Student: The target is a Panacea domain-containing protein from Porphyromonas. Its site consists of helices and neighbouring loops, and the design is an 89-residue minibinder.

Target sequence: MKTNLSLAQQSLLEKVLYILQKTEGLDYYRIFKILYFAERTYLAKYCRKMVEDDFCALPLGPVPTALYNAIKDRMGVFPLSKALWESIQSAGEDAQEVLLPLRSPNMDYIARHEVETLDEAITTYSTKSFNDLKELSHGDAWRGTSYCQVISSEEIAREGGLDQEELPYLQEQLEWQAIEKALY

Starting binder: MSDDRSLPERVRAAFDEQFPGFDEEAFDAFKAFFARKRGAKAAAGLDFNDNGAVTMSQMLFLLALAEKRPEILDEFFAAHPEFSGRYKR

Folding the sequences together gives this model.
Amino acid sequence: MKTNLSLAQQSLLEKVLYILQKTEGLDYYRIFKILYFAERTYLAKYCRKMVEDDFCALPLGPVPTALYNAIKDRMGVFPLSKALWESIQSAGEDAQEVLLPLRSPNMDYIARHEVETLDEAITTYSTKSFNDLKELSHGDAWRGTSYCQVISSEEIAREGGLDQEELPYLQEQLEWQAIEKALY
Amino acid sequence: MSDDRSLPERVRAAFDEQFPGFDEEAFDAFKAFFARKRGAKAAAGLDFNDNGAVTMSQMLFLLALAEKRPEILDEFFAAHPEFSGRYKR
């Protein structure tokens, strides 16, 4: 079956499925925080984004907005939400929804260091309480961003430990990633 | 003019045309070259996947270099004549 997803949209979907496969199901709040903390680590270590989404400074912490909108679009009207809801199902009790994977992730979209970073984030954060994750996700990048605005990758990287002297490498790589996305 | 191949298939086709036979050995050499020229941190995100698309992000990066900074590729292939047949400038 052919999808109409961009490379960025497909990459995001497969990483969600990777998290869900490893956790055997998870609520979307924890998925969002795992993605955020993985992105923070990856930006600081590798000077590139691994999560193809914008994180916005919402009251309960950073939220990947295209993914959140896709989860909310249960009818699957848009390409990402359609592909998402064909690939996952909702399960659970009235108190807490859990998302379950309907297929394995296509690992062609997940690089080796991205897998390592996701594995570390899953191990560290998947079983933390809601309140712990909420507290942990209100770091300097979130605090320095206006309500509902996009948290800059530079601030996320700094929160993750990128040194000031390393910032030019990040900025160069972010420019390359923009060029790569414009090609395809 | 529409192309009904999937996006990964189109990227692979473009890469194979511009970088014929550019395998993992050539990618590893390029990463080491790029690290020497631009610094280890600049090369840190050049990465392999263990699957057939492990090279997707590297394919995209090399295609971007060929379009925007071909002189970097020229330097690499001058330093690595063993790979000279793996680039159509």
């Amino acid at each position: 079956m052919k999808t109409n997803l961009s490379l960025a949209q497909q990459s995001l979907l497969e990483k969600v499925l990777y998290i869900l496969q490893k956790t055997e199901g998870l609520d979307y709040y924890r998925i969002f925080k795992i993605l955020y903390f993985a992105e923070r680590t990856y930006l600081a270590k590798y000077c590139r984004k691994m999560v193809e989404d914008d994180f916005c400074a919402l009251p309960l912490g950073p939220v990947p907005t295209a993914l959140y909108n896709a989860i909310k679009d249960r009818m699957g009207v848009f390409p990402l939400s359609k592909a998402l809801w064909e690939s996952i199902q909702s399960a659970g009790e009235d108190a807490q929804e859990v998302l379950l994977p309907l297929r394995s992730p296509n690992m062609d979209y997940i690089a080796r260091h991205e897998v390592e970073t996701l594995d570390e984030a899953i191990t560290t954060y998947s079983t933390k309480s809601f309140n712990d994750l909420k507290e942990l996700s209100h770091g300097d990048a979130w605090r320095g961003t206006s309500y509902c605005q996009v948290i800059s990758s530079e601030e996320i990287a700094r929160e993750g430990g990128l040194d000031q002297e390393e910032l030019p490498y990040l900025q160069e790589q972010l420019e390359w990633q923009a060029i790569e996305k414009a090609l395809y | 003019m529409s192309d009904d191949r999937s996006l990964p298939e189109r990227v692979r086709a473009a890469f194979d045309e511009q970088f014929p036979g550019f395998d993992e050995e050539a990618f590893d050499a390029f990463k080491a070259f790029f690290a020497r020229k631009r610094g280890a941190k600049a090369a840190a995100g050049l990465d392999f996947n263990d699957n057939g698309a492990v090279t997707m992000s590297q394919m995209l990066f090399l295609l971007a270099l060929a379009e925007k900074r071909p002189e970097i590729l020229d330097e690499f292939f001058a330093a690595h004549p063993e790979f000279s047949g793996r680039y159509k400038r």

Tutor: Every structure and binding effect we discuss is computed, not measured. Residues belong to the binder unless we call them the target's.

Student: The first mutant has R to W at position 10 and A to M at position 44. R10, in helix 1, has no steady partner; A44, in helix 3, rests against target Y46. How does its affinity compare with the start?

Tutor: It is predicted to fall far short, with no reliable pose. Methionine may crowd target Y46, but either mutation could be responsible.

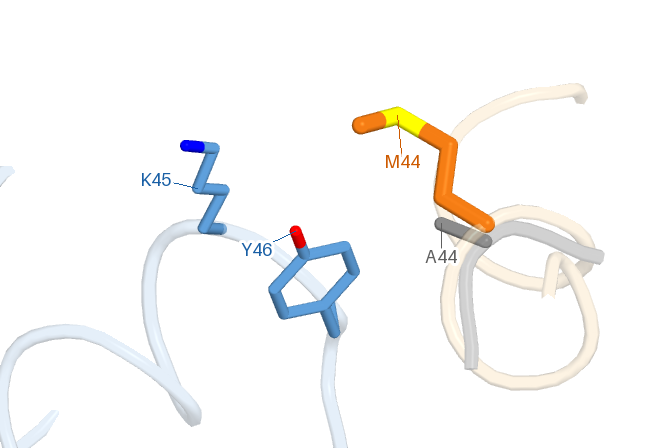
A to M at position 44 beside target K45 and Y46, with the old side chain gray, the new orange and the target blue. In every panel, a dashed line is a polar contact in that particular model; the text follows the consensus of the predictions, so the two can differ.

Student: Do D to T at position 47 and A to M at position 64 hurt or help? Loop residue D47 touches target A111 and hydrogen-bonds to target H113's backbone; A64, in helix 4, meets target W176.

Tutor: They hurt predicted binding badly. No trustworthy complex emerges, perhaps through a lost hydrogen bond or crowding at the tryptophan.

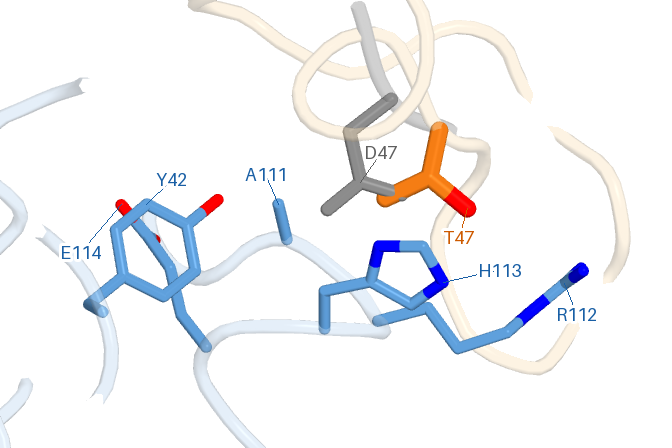
D to T at position 47 near target A111, R112 and H113.

Student: Take D to E at position 50 and L to A at position 60. Loop residue D50 grazes target R112; L60, in helix 4, contacts target L7, E180 and Y184. Does this mutant bind less or more avidly?

Tutor: More avidly, by prediction, so both carry forward. E50 reaches target V115, A60 keeps target E180 and Y184, and P8 and V11 gain target L7. A smaller residue may let the binder settle closer, though neither mutation is tested alone.

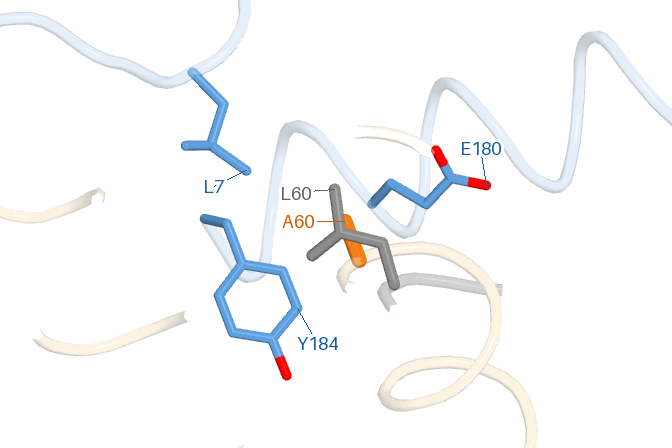
L to A at position 60 among target L7, E180 and Y184.

Student: Describe binding with F to K at position 61 and E to Y at position 67, both in helix 4. F61 lies against target W176 and E180; E67 brushes target L183.

Tutor: Modelled binding is far weaker than for the best design so far, with no dependable pose. Losing aromatic packing is a plausible cause.

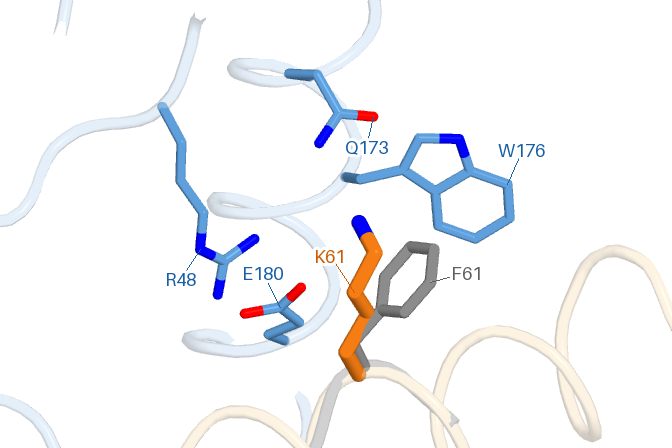
F to K at position 61 near target W176 and E180.

Student: Is the binder worse after G to K at position 45 and F to L at position 61? Loop residue G45 shares a backbone hydrogen bond with target Y46, and F61 meets target W176 and E180.

Tutor: Yes, predicted binding is far worse, and the placement is uncertain. The loop may need glycine's flexibility, or leucine may replace the ring poorly.

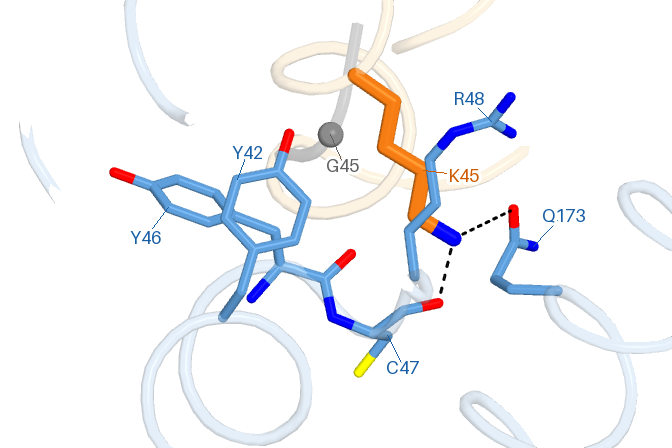
G to K at position 45 near target Y46, C47 and R48.

Student: How does R to F at position 38 compare with the best design so far? R38, in helix 2, forms a salt bridge with target E172.

Tutor: Its computed affinity falls far short. F38 only skims target Y169 and W176, which apparently cannot replace the charge pair.

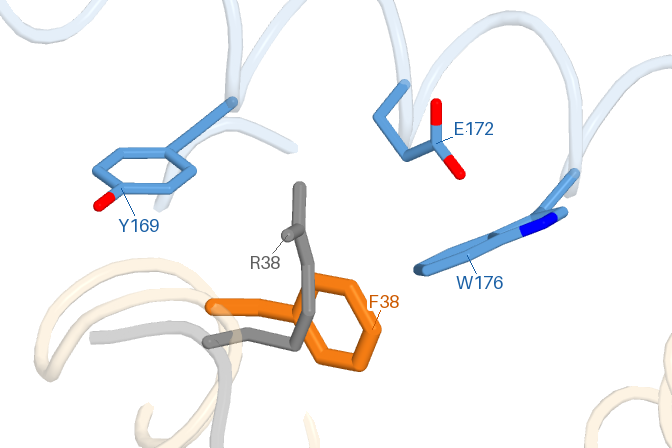
R to F at position 38 near target Y169, E172 and W176.

Student: Does R to E at position 12, together with R to F at position 38, hurt or help? R12, in helix 1, pairs with target D108, as R38 does with target E172.

Tutor: It hurts predicted binding greatly, leaving no credible pose. Both positive charges go, and E12 may repel target D108.

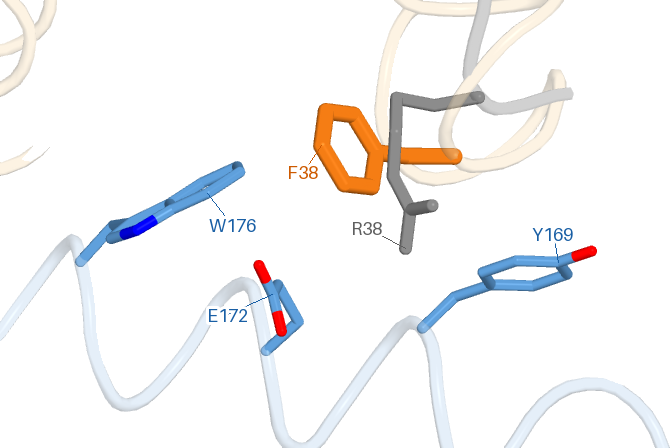
R to F at position 38 in the double mutant, near target Y169, E172 and W176.

Student: Loop residue T55 sits against target A111. With T to K at position 55, is binding less or more avid?

Tutor: Far less avid, the model suggests. It finds no convincing arrangement, possibly because lysine is too long for this spot.

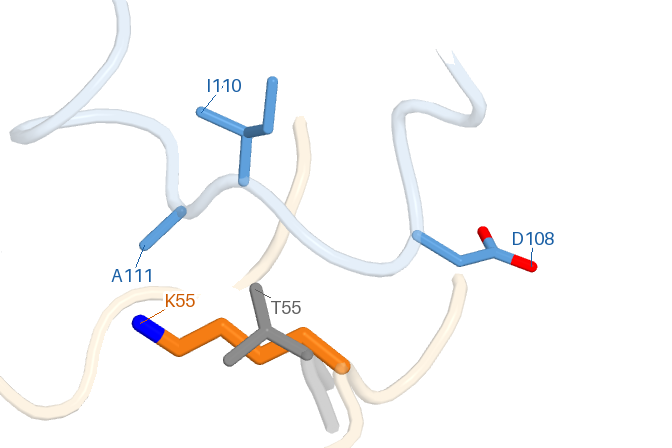
T to K at position 55 near target D108, I110 and A111.

Student: Describe binding after L to D at position 7. This loop leucine contacts target S6 and Y184.

Tutor: It is predicted to be tighter, and the mutation stays. D7 hardly reaches target L5, but binder S6 now meets target S6 and Y184, and E67 meets target L183. Aspartate may prefer solvent, letting the loop rearrange.

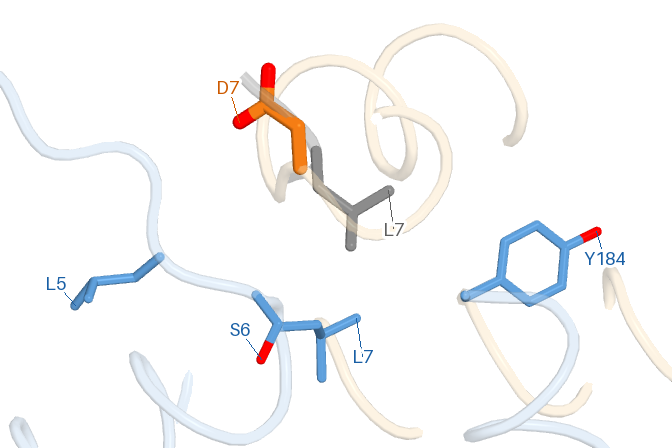
L to D at position 7 near target L5, S6, L7 and Y184.

Student: Is the binder worse with N to Q at position 49? This loop residue's backbone hydrogen-bonds to target R112.

Tutor: Yes, far worse in the prediction. Q49 keeps that bond and adds one to target D108, but P8 loses target Y109 and K41 loses its bond to target K45. The longer side chain may shift the binder.

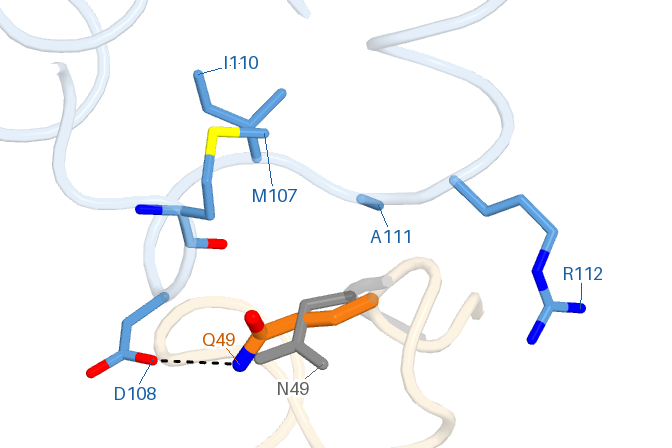
N to Q at position 49 near target M107, D108 and R112.

Student: How does F to Y at position 34 compare? F34, in helix 2, lightly touches target Q173.

Tutor: It outperforms the best design so far in predicted affinity and is kept. Y34 hydrogen-bonds to target E172, so the added hydroxyl probably supplies the gain.

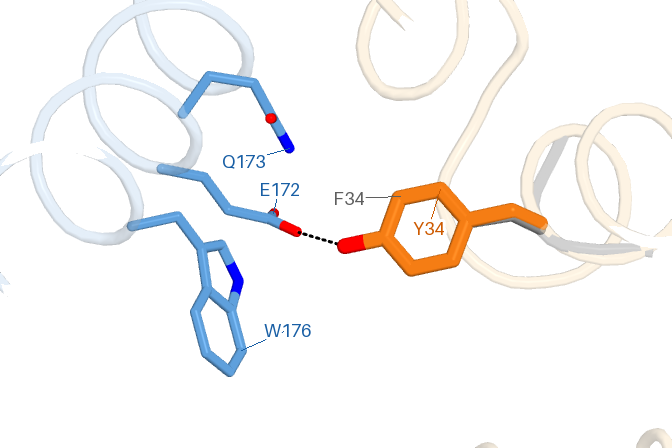
F to Y at position 34 near target E172, Q173 and W176.

Student: Does D to A at position 47 hurt or help? D47 now contacts target A111 and hydrogen-bonds to target R112 and H113.

Tutor: It hurts computed binding. A47 merely rests on target H113, and G45 and N49 lose their backbone bonds to the target, suggesting that aspartate organizes this loop.

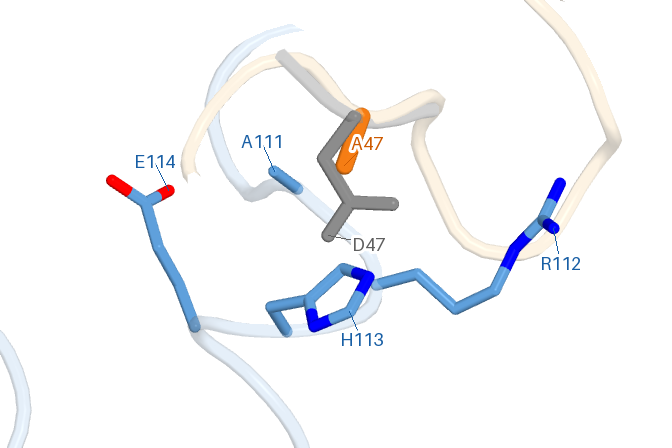
D to A at position 47 near target A111, R112 and H113.

Student: Q58, in helix 4, just reaches target R48. Does Q to E at position 58 make binding less or more avid?

Tutor: Less avid, by prediction. E58 finds no steady partner, and A60 loses target E180. An unpaired charge may be costly here.

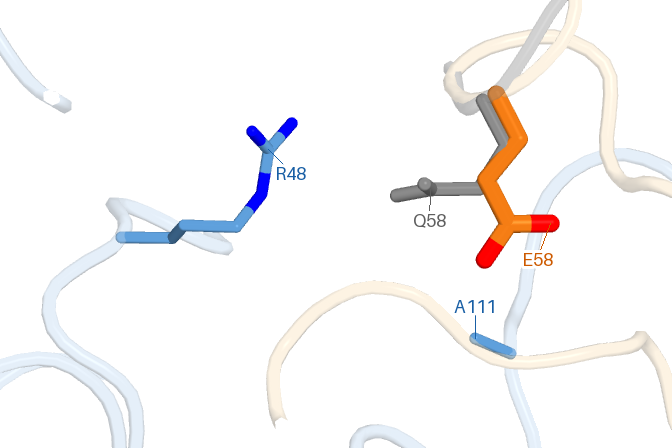
Q to E at position 58 near target R48 and A111.

Student: Describe binding with F to L at position 48 and R to D at position 69, both in loops. F48 bonds backbone to backbone with target R112; R69 leans on target W176.

Tutor: It is expected to be tighter, so both are kept. Those contacts persist, Y34 switches from target E172 to Q173, and N49 bonds to target M107's backbone. The contacts don't reveal which mutation helps.

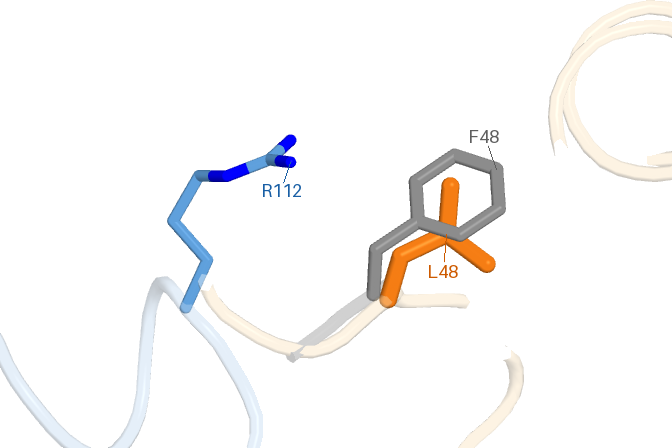
F to L at position 48 beside target R112.

Student: Is the binder worse after M to P at position 56? M56, early in helix 4, touches target L7, D108 and Y109, with a backbone bond to that aspartate.

Tutor: No, predicted binding is about the same, and M56 stays. Proline keeps target L7 and Y109 but loses the bond; a new salt bridge from E24 to target R112 may compensate.

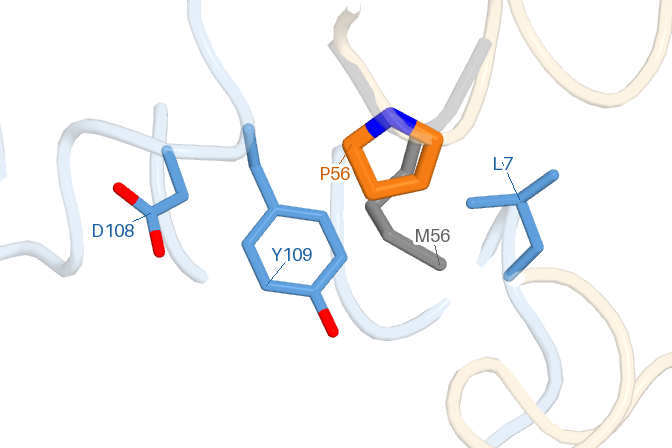
M to P at position 56 near target L7, D108 and Y109.

Student: How does R to M at position 5 compare? Loop residue R5 contacts target L183 and hydrogen-bonds to target Y184.

Tutor: It closely matches the best design so far in modelled affinity and is not adopted. M5 has no steady partner, so the arginine's contacts seem dispensable.

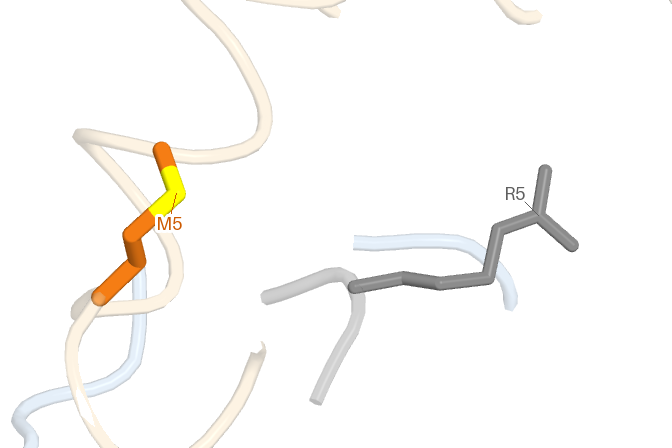
R to M at position 5, with the old binder overlaid on the new pose and no target residue close enough to draw.

Student: Does S to Q at position 2 hurt or help? Loop residue S2 grazes target N4.

Tutor: Neither, by prediction, so S2 stays. Q2 makes no lasting contact, and this tip probably contributes little.

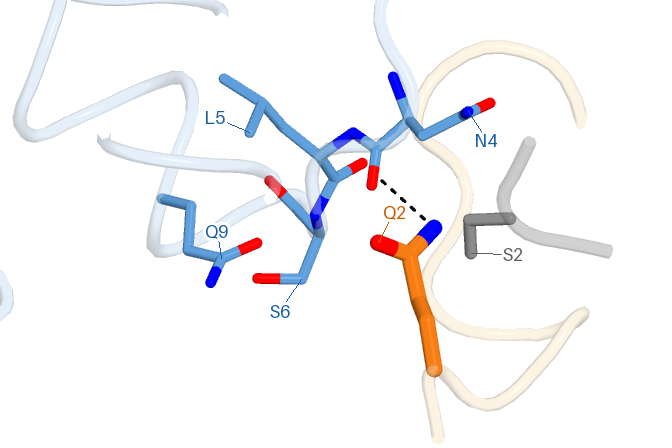
S to Q at position 2 near target N4, L5, S6 and Q9, with the old binder overlaid on the new pose.

Student: Which design is best overall?

Tutor: The one carrying D7, Y34, L48, E50, A60 and D69, which is predicted to bind far better than the start.

Final binder: MSDDRSDPERVRAAFDEQFPGFDEEAFDAFKAFYARKRGAKAAAGLDLNENGAVTMSQMAFLLALAEKDPEILDEFFAAHPEFSGRYKR

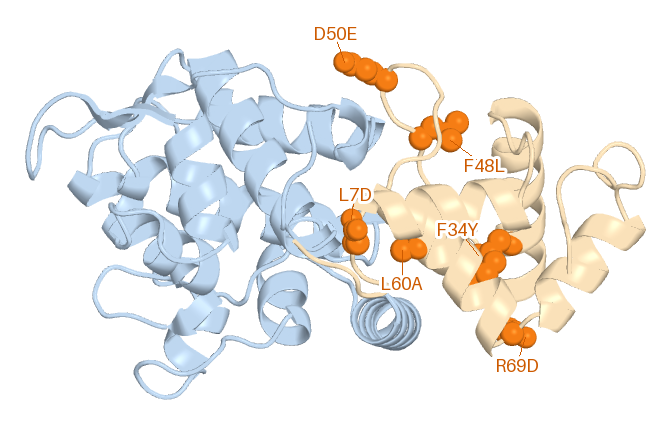
The final complex, with the target pale blue, the binder pale orange and side chains that differ from the start as orange spheres.

Student: What does this target want from a binder?

Tutor: The predictions favor arginine at 38 to pair with target E172, tyrosine at 34 to hydrogen-bond nearby, and aspartate at 47 to hold target R112 and H113. K41 also pairs with target E166, though no mutant tests it. On the weaker evidence of double mutants, they favor an aromatic ring at 61 against target W176 and small residues at 44, 45, 60 and 64. Position 7 does better with aspartate than leucine.

They argue against removing R38's charge or D47's hydrogen bonds, lengthening N49, and putting lysine at 55 or glutamate at 58.